# Designing a nanobody against a Clostridium EF-hand domain-containing protein

The target is an EF-hand domain-containing protein from Clostridium, possibly a single domain of it: MVAFKKMWDDVSIILSNDEFKDIQIIEKYKSGFVVMDENKTHFVTKDDFVDFWCNMLCFNKVEKDQILNNEKSGLKYVYEIIKTLPYINENEGILKLTE

The starting nanobody, numbered sequentially along its chain: QVQLQESGGGLVQAGGSLRLSCTTSGFTISTSDLSWFRQAPGEEREFVGAIFASDGRTDYADSVKGRFTISRDNAKNTFYLQMNSLKTEDTAVYYCAATLRDPENPSKYKLYWGQGTQVTVSS

Predicted complex (target, then binder):
């Protein structure tokens, strides 16, 4: 089991860079961050990560399609960031903990 | 130079309304993504809402959706946050912001902030 605090600390390290893949991270603050993607600003919050991680720990998986059907645009960036963590496996649009 | 300045903050009773203005200079607001944030005492700064240059759509945090409205007046280089049905938990310093290209690194963007205006909602 990976606690939210450990996951958030690891994410915060990833967000210390100016870019993540093809996505520019414009601003970082304690409760979230701002990204530029395809000339549009997106606002992603720590609460988006809380919701994501609660689902991961409860169901031991999170499906990309469930996220893309959500009206909150920031959740796709949560998925892409979480996908890069060393204790996360992605298979056919499904993220699972390896530990 | 890029400047943003909030105005219109103050004391208002719960259930009341208040309109904040963000007066800008040094950039074209019609081509910029514009946003509002807030920070309550002892709390983290949080997203309130935005209006997007690409299509004019707006987006809001769940906590304010249906009560707050963002609009802009391009001729006045000003954009607004209309706050209705105010609650005591809306008490915060409100900041306006704009997403602009970094002049020293034009392939990158920066978020430019105003100085903040206090909104206090009393019961």

Nothing here is measured in a lab; the structures and the effects on binding are all computed predictions.

## The CDR3 edge and the contacts around target K40, T41 and F43

Trial 1 makes two replacements in the binder's CDR3, S107E and K110R. S107 only grazes target Q24, and K110 has no consistent partner. Predicted affinity roughly matches that of the starting design, which stays as the reference, the best design so far. Neither new residue settles against the target, which probably explains the tolerance.

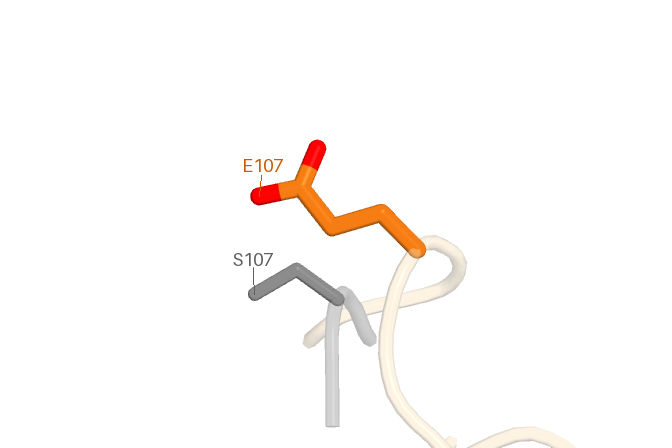
S107E, with the old side chain gray and the new one orange; target residues, blue in close-ups, are too distant to appear here. Here and below, any dashes link polar atoms that lie close in one sampled model; only those that persist from model to model count as bonds in the text.

Trial 2 tries F52T and S54R in CDR2. F52 lies against target K40, T41 and F43, while S54 just brushes K40. The interface is predicted to become weaker. The variant has no reliable modelled position, but threonine plausibly covers less surface than the ring, and arginine may repel K40. Either could be responsible.

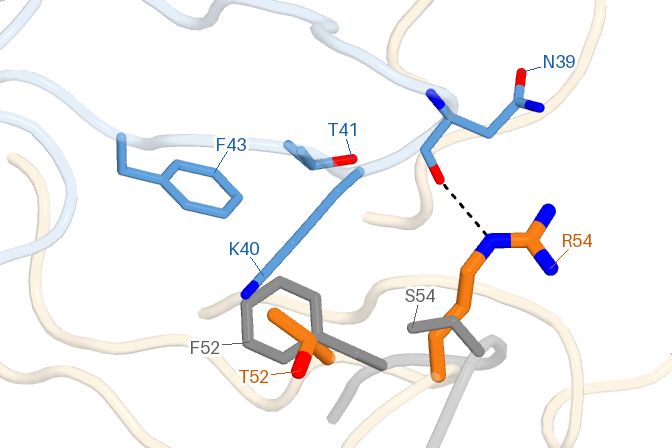
F52T and S54R beside target N39, K40, T41 and F43.

Trial 3 combines D33Q in CDR1 with K108Q in CDR3. D33 rests on target T41 and hydrogen bonds to its side chain and backbone; K108 forms a salt bridge with target E19 and touches Q24. For predicted binding, the pair is strongly detrimental. No dependable complex emerges. Both replacements remove a charge from a polar contact, a likely cost, though their effects cannot be separated.

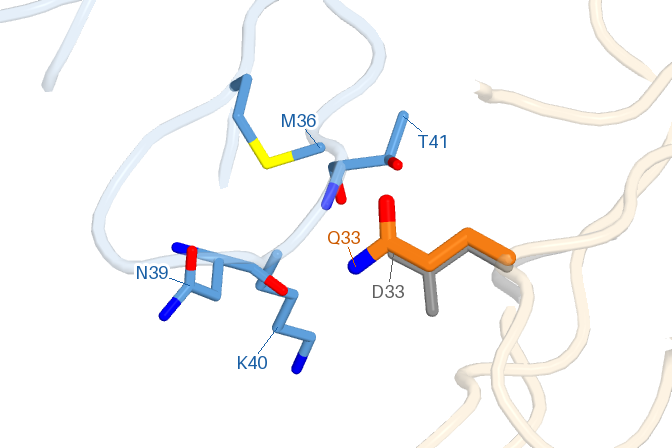
D33Q, overlaid on the reference pose, with target M36, N39, K40 and T41.

Trial 4 is A50W in CDR2, where the alanine's methyl group meets target F43. The modelled interaction loses strength against the reference. Where the variant sits is uncertain, but binder S35, F37, F47 and F52 also gather around F43, so there is probably little room for tryptophan.

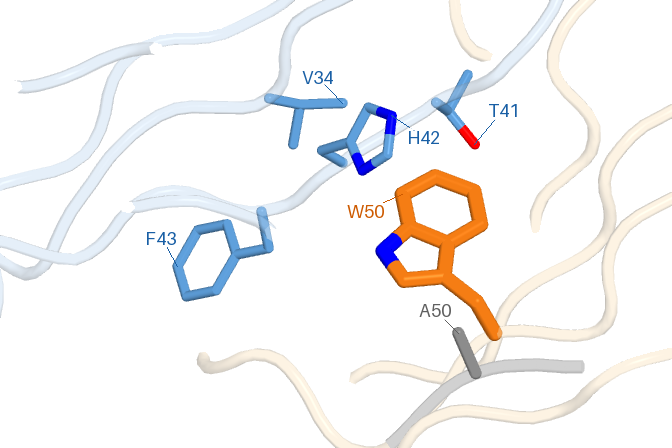
A50W with target V34, T41, H42 and F43.

Trial 5 makes D55S and R57W in CDR2. D55 lightly touches target K40, and R57 holds its positive charge near that same lysine. Predicted affinity decreases relative to the reference, and no clear binding arrangement is found. Relieving the repulsion might seem helpful, but the loss of the aspartate or the bulk of tryptophan may outweigh it.

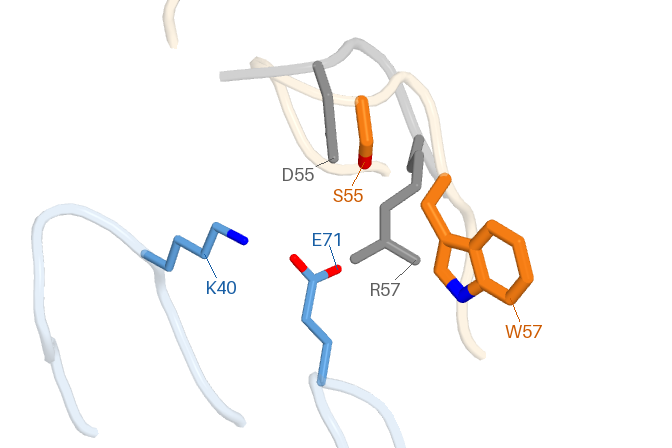
D55S and R57W near target K40 and E71.

## CDR2 and CDR3 along the target's strands

Trial 6 pairs F52Y in CDR2 with Y109P in CDR3. F52 contacts target K40, T41 and F43. Y109 leans on target M36, hydrogen bonds to N39 and makes a backbone hydrogen bond to Q24. The interface is predicted to become stronger, and both replacements enter the reference.

Y52 keeps target K40 and F43, while P109 gives up the hydrogen bonds and nestles against target I26 and M36. Binder F47 and T99 gain packing with target T45 and T41, respectively, as binder K108 and L111 lose theirs with Q24 and E27. Proline may stiffen the loop while offering a compact nonpolar surface, but this trial cannot credit either replacement alone.

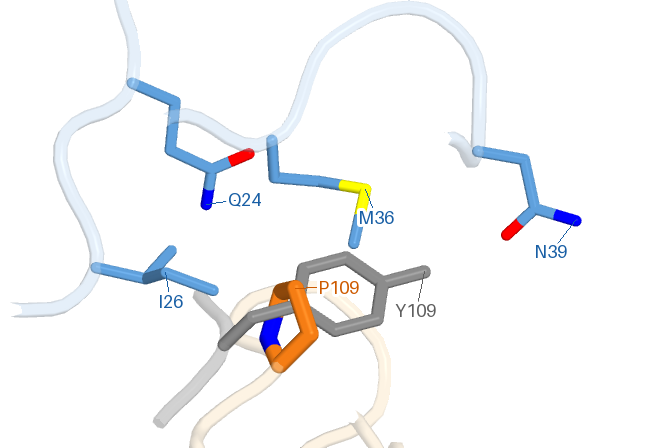
Y109P among target Q24, I26, M36 and N39.

Trial 7 is T99N in CDR3. The threonine hydrogen bonds to target T41 and sits snugly against it. As far as predicted binding goes, the replacement is highly detrimental. The variant cannot be placed with confidence. Asparagine can also form hydrogen bonds, so the site probably depends on threonine's particular reach and branched shape.

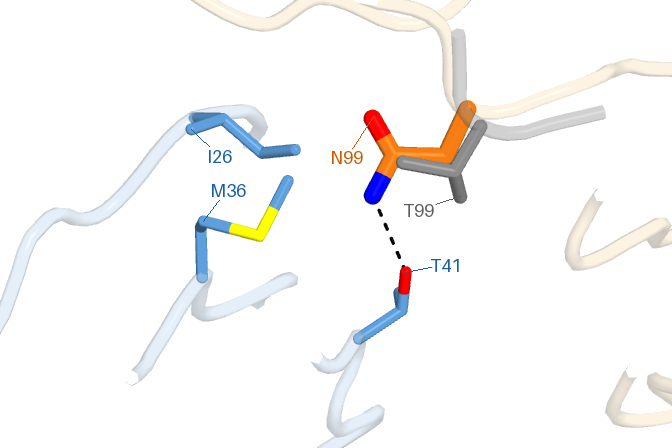
T99N with target I26, M36 and T41.

Trial 8 is L111F in CDR3, where leucine touches target I26 and V34. The computed interaction gains strength, so F111 joins Y52 and P109 in the reference.

The ring spans target E27, V34 and F43. Around it, binder W113 gains a hydrogen bond to target E27, binder P109 reaches Q24, and binder E44 reaches S31. Binder T99 loses its packing against target T41, and a like-charge approach between binder D62 and target D47 disappears. The larger, flat side chain likely fills this surface better, linking CDR3 to the cluster around F43.

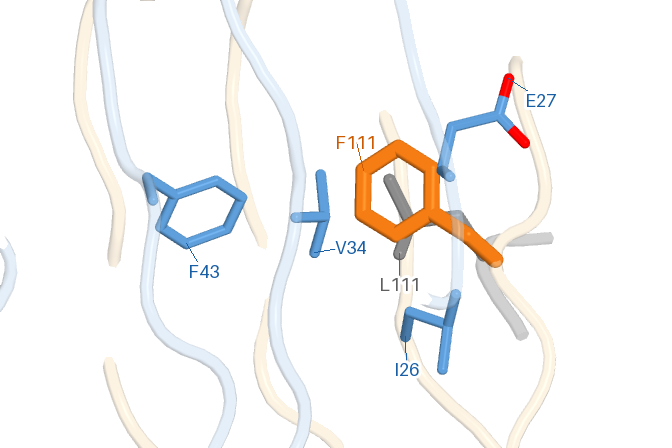
L111F against target I26, E27, V34 and F43.

Trial 9 applies Y52F and F111L. Y52 lies on target K40 and F43, and F111 on E27, V34 and F43. Predicted affinity falls sharply relative to the reference.

F52 regains target T41, and L111 returns to I26 and V34. Binder W113 loses its hydrogen bond to E27, binder E44 leaves S31, and binder R57 again sits near the like charge of K40. Losing the ring at 111 is probably part of the cause. Since the drop exceeds the gain in trial 8, the Y52 hydroxyl may matter too, although it is not tested alone.

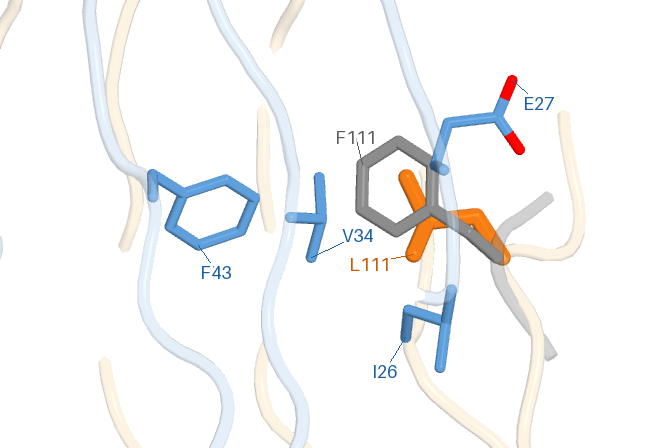
F111L against target I26, E27, V34 and F43.

Trial 10 is T99L, at the CDR3 threonine that hydrogen bonds to target T41. The interface is expected to become much weaker. There is no trustworthy pose to inspect, but leucine's side chain cannot make that bond. Together with T99N, this suggests a need for a small residue with a well-placed hydroxyl.

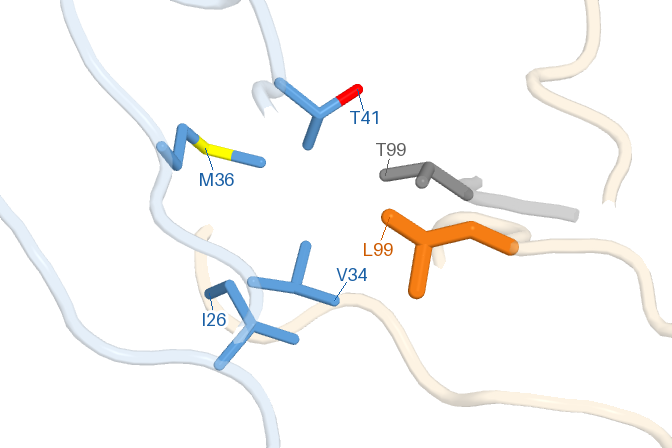
T99L with target I26, V34, M36 and T41.

Trial 11 is F111Y, adding a hydroxyl to the CDR3 ring that covers target E27, V34 and F43. For predicted binding, this is detrimental. Y111 keeps those partners and adds I26, so local packing does not explain the result. Elsewhere, a salt bridge between binder D62 and target K72 is lost. That may contribute, as may the cost of partly burying a hydroxyl.

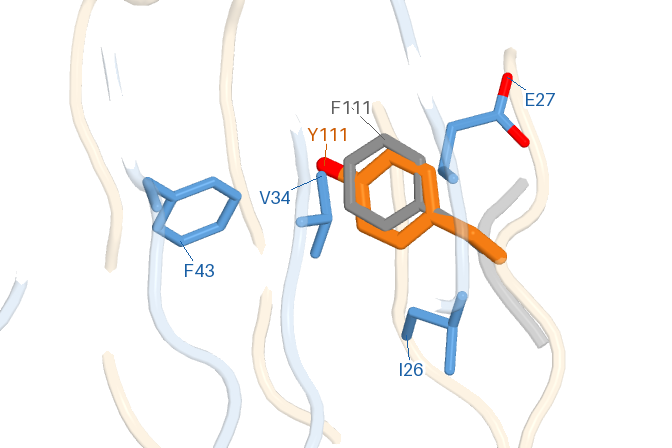
F111Y against target I26, E27, V34 and F43.

## The binder loops facing target N39 to F43

Trial 12 is A50S, at the CDR2 alanine touching target F43. The modelled interaction keeps about the same strength, and the reference retains alanine. Serine still meets F43, probably because it is small enough for the same space.

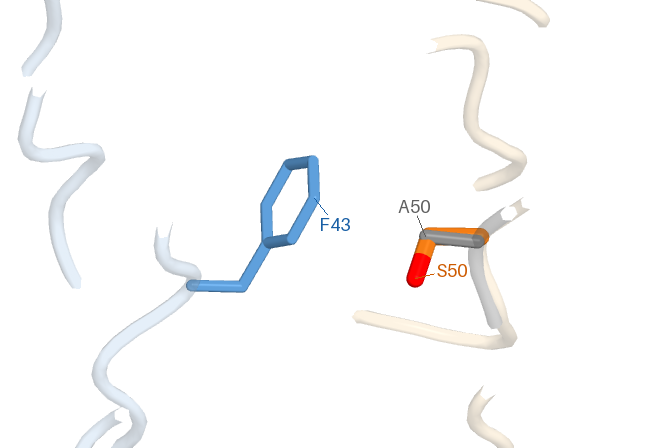
A50S beside target F43.

Trial 13 is D33E, lengthening the CDR1 side chain that hydrogen bonds to both the backbone and side chain of target T41. Predicted affinity drops far below that of the reference.

E33 still touches and hydrogen bonds to T41, but the bond to its backbone is gone. Binder Y52 loses target K40 and binder P109 loses I26, although binder T99 gains packing with I26 and T41. With the charge unchanged, the likely problem is geometry: an extra methylene misplaces the carboxylate and disturbs neighboring contacts.

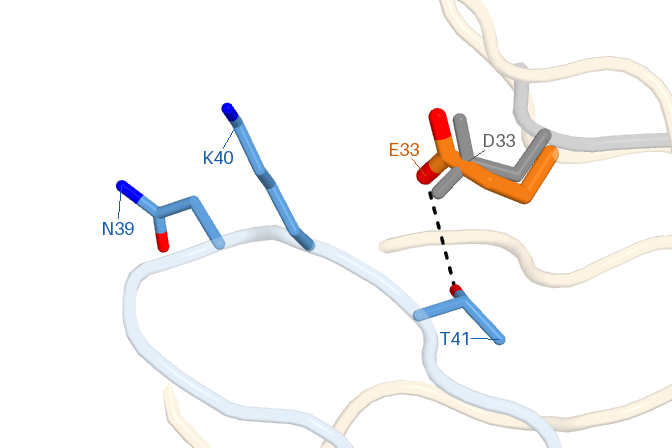
D33E with target N39, K40 and T41.

Trial 14 makes A50W in the current reference, where the CDR2 alanine still contacts target F43. The interface is predicted to become far weaker, and the variant finds no convincing placement. With serine tolerated and tryptophan unfavorable in both backgrounds, a size limit is the simplest reading.

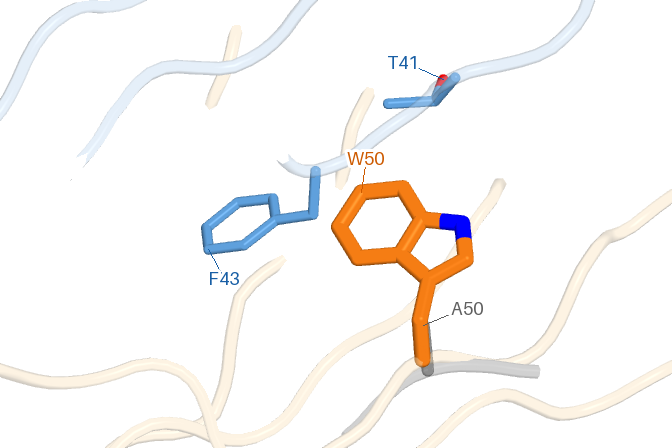
A50W beside target T41 and F43.

Trial 15 is R101P in CDR3, where arginine only skims target N39. For predicted binding, the replacement is essentially neutral, and it is not carried forward. P101 makes no lasting contact, which suggests that the arginine adds little and the loop can accommodate proline.

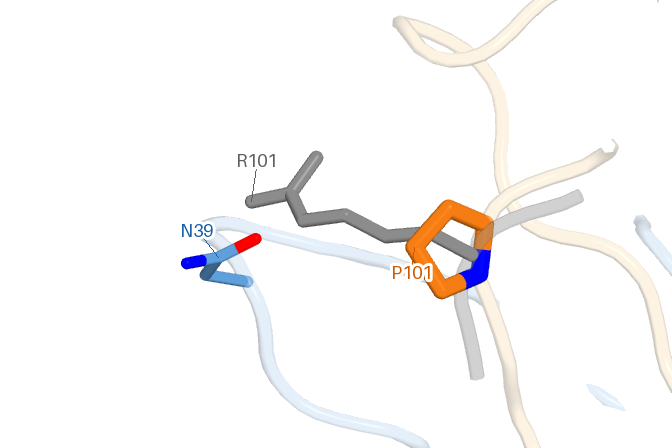
R101P near target N39.

Trial 16 combines D33Q in CDR1 with F111V in CDR3. D33 hydrogen bonds to target T41, while F111 covers E27, V34 and F43. The computed interaction loses a great deal of strength against the reference, and its geometry is unresolved. Glutamine may be too long, as glutamate seems to be, and valine too short to replace the ring, but the share of each is unknown.

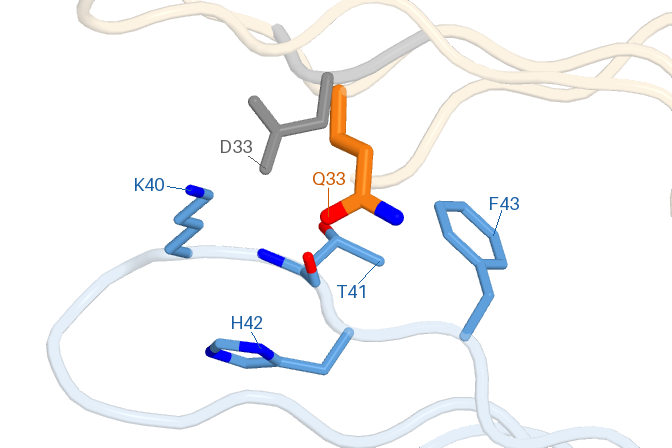
D33Q, overlaid on the reference pose, with target K40, T41, H42 and F43.

## The interface as a whole

The best design comes from trial 8 and carries F52Y, Y109P and L111F: QVQLQESGGGLVQAGGSLRLSCTTSGFTISTSDLSWFRQAPGEEREFVGAIYASDGRTDYADSVKGRFTISRDNAKNTFYLQMNSLKTEDTAVYYCAATLRDPENPSKPKFYWGQGTQVTVSS

Its predicted binding is far better than that of the start, and its modelled interface is moderately confident.

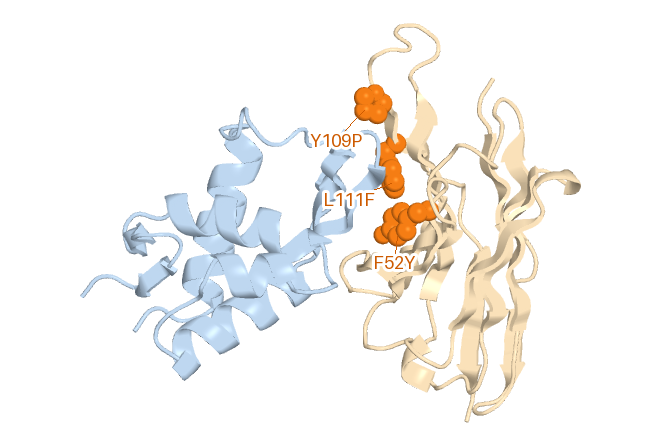
The whole final complex, with the target pale blue, the binder pale orange and side chains that differ from the start as orange spheres.

The predictions favor short, precisely placed polar groups against target T41, supplied by binder D33 and T99. Around target F43, they favor a small residue at binder position 50, alanine or serine, among the aromatic rings of F37, F47 and Y52. In CDR3, they favor phenylalanine at 111 over leucine or tyrosine, covering target E27, V34 and F43. Proline at 109, against target I26 and M36, is favored in combination with Y52.

The binder's framework completes the modelled interface, with hydrogen bonds from W113 to target E27 and from the R45 backbone to S31, and a salt bridge from D62 to K72, though no trial replaces these residues. Binder positions 101, 107 and 110 tolerate the replacements tried. The predictions argue against lengthening D33, swapping T99 for asparagine or leucine, or crowding position 50. On the less certain evidence of paired replacements, they also discourage removing the ring at 52 or changing D55 and R57 together.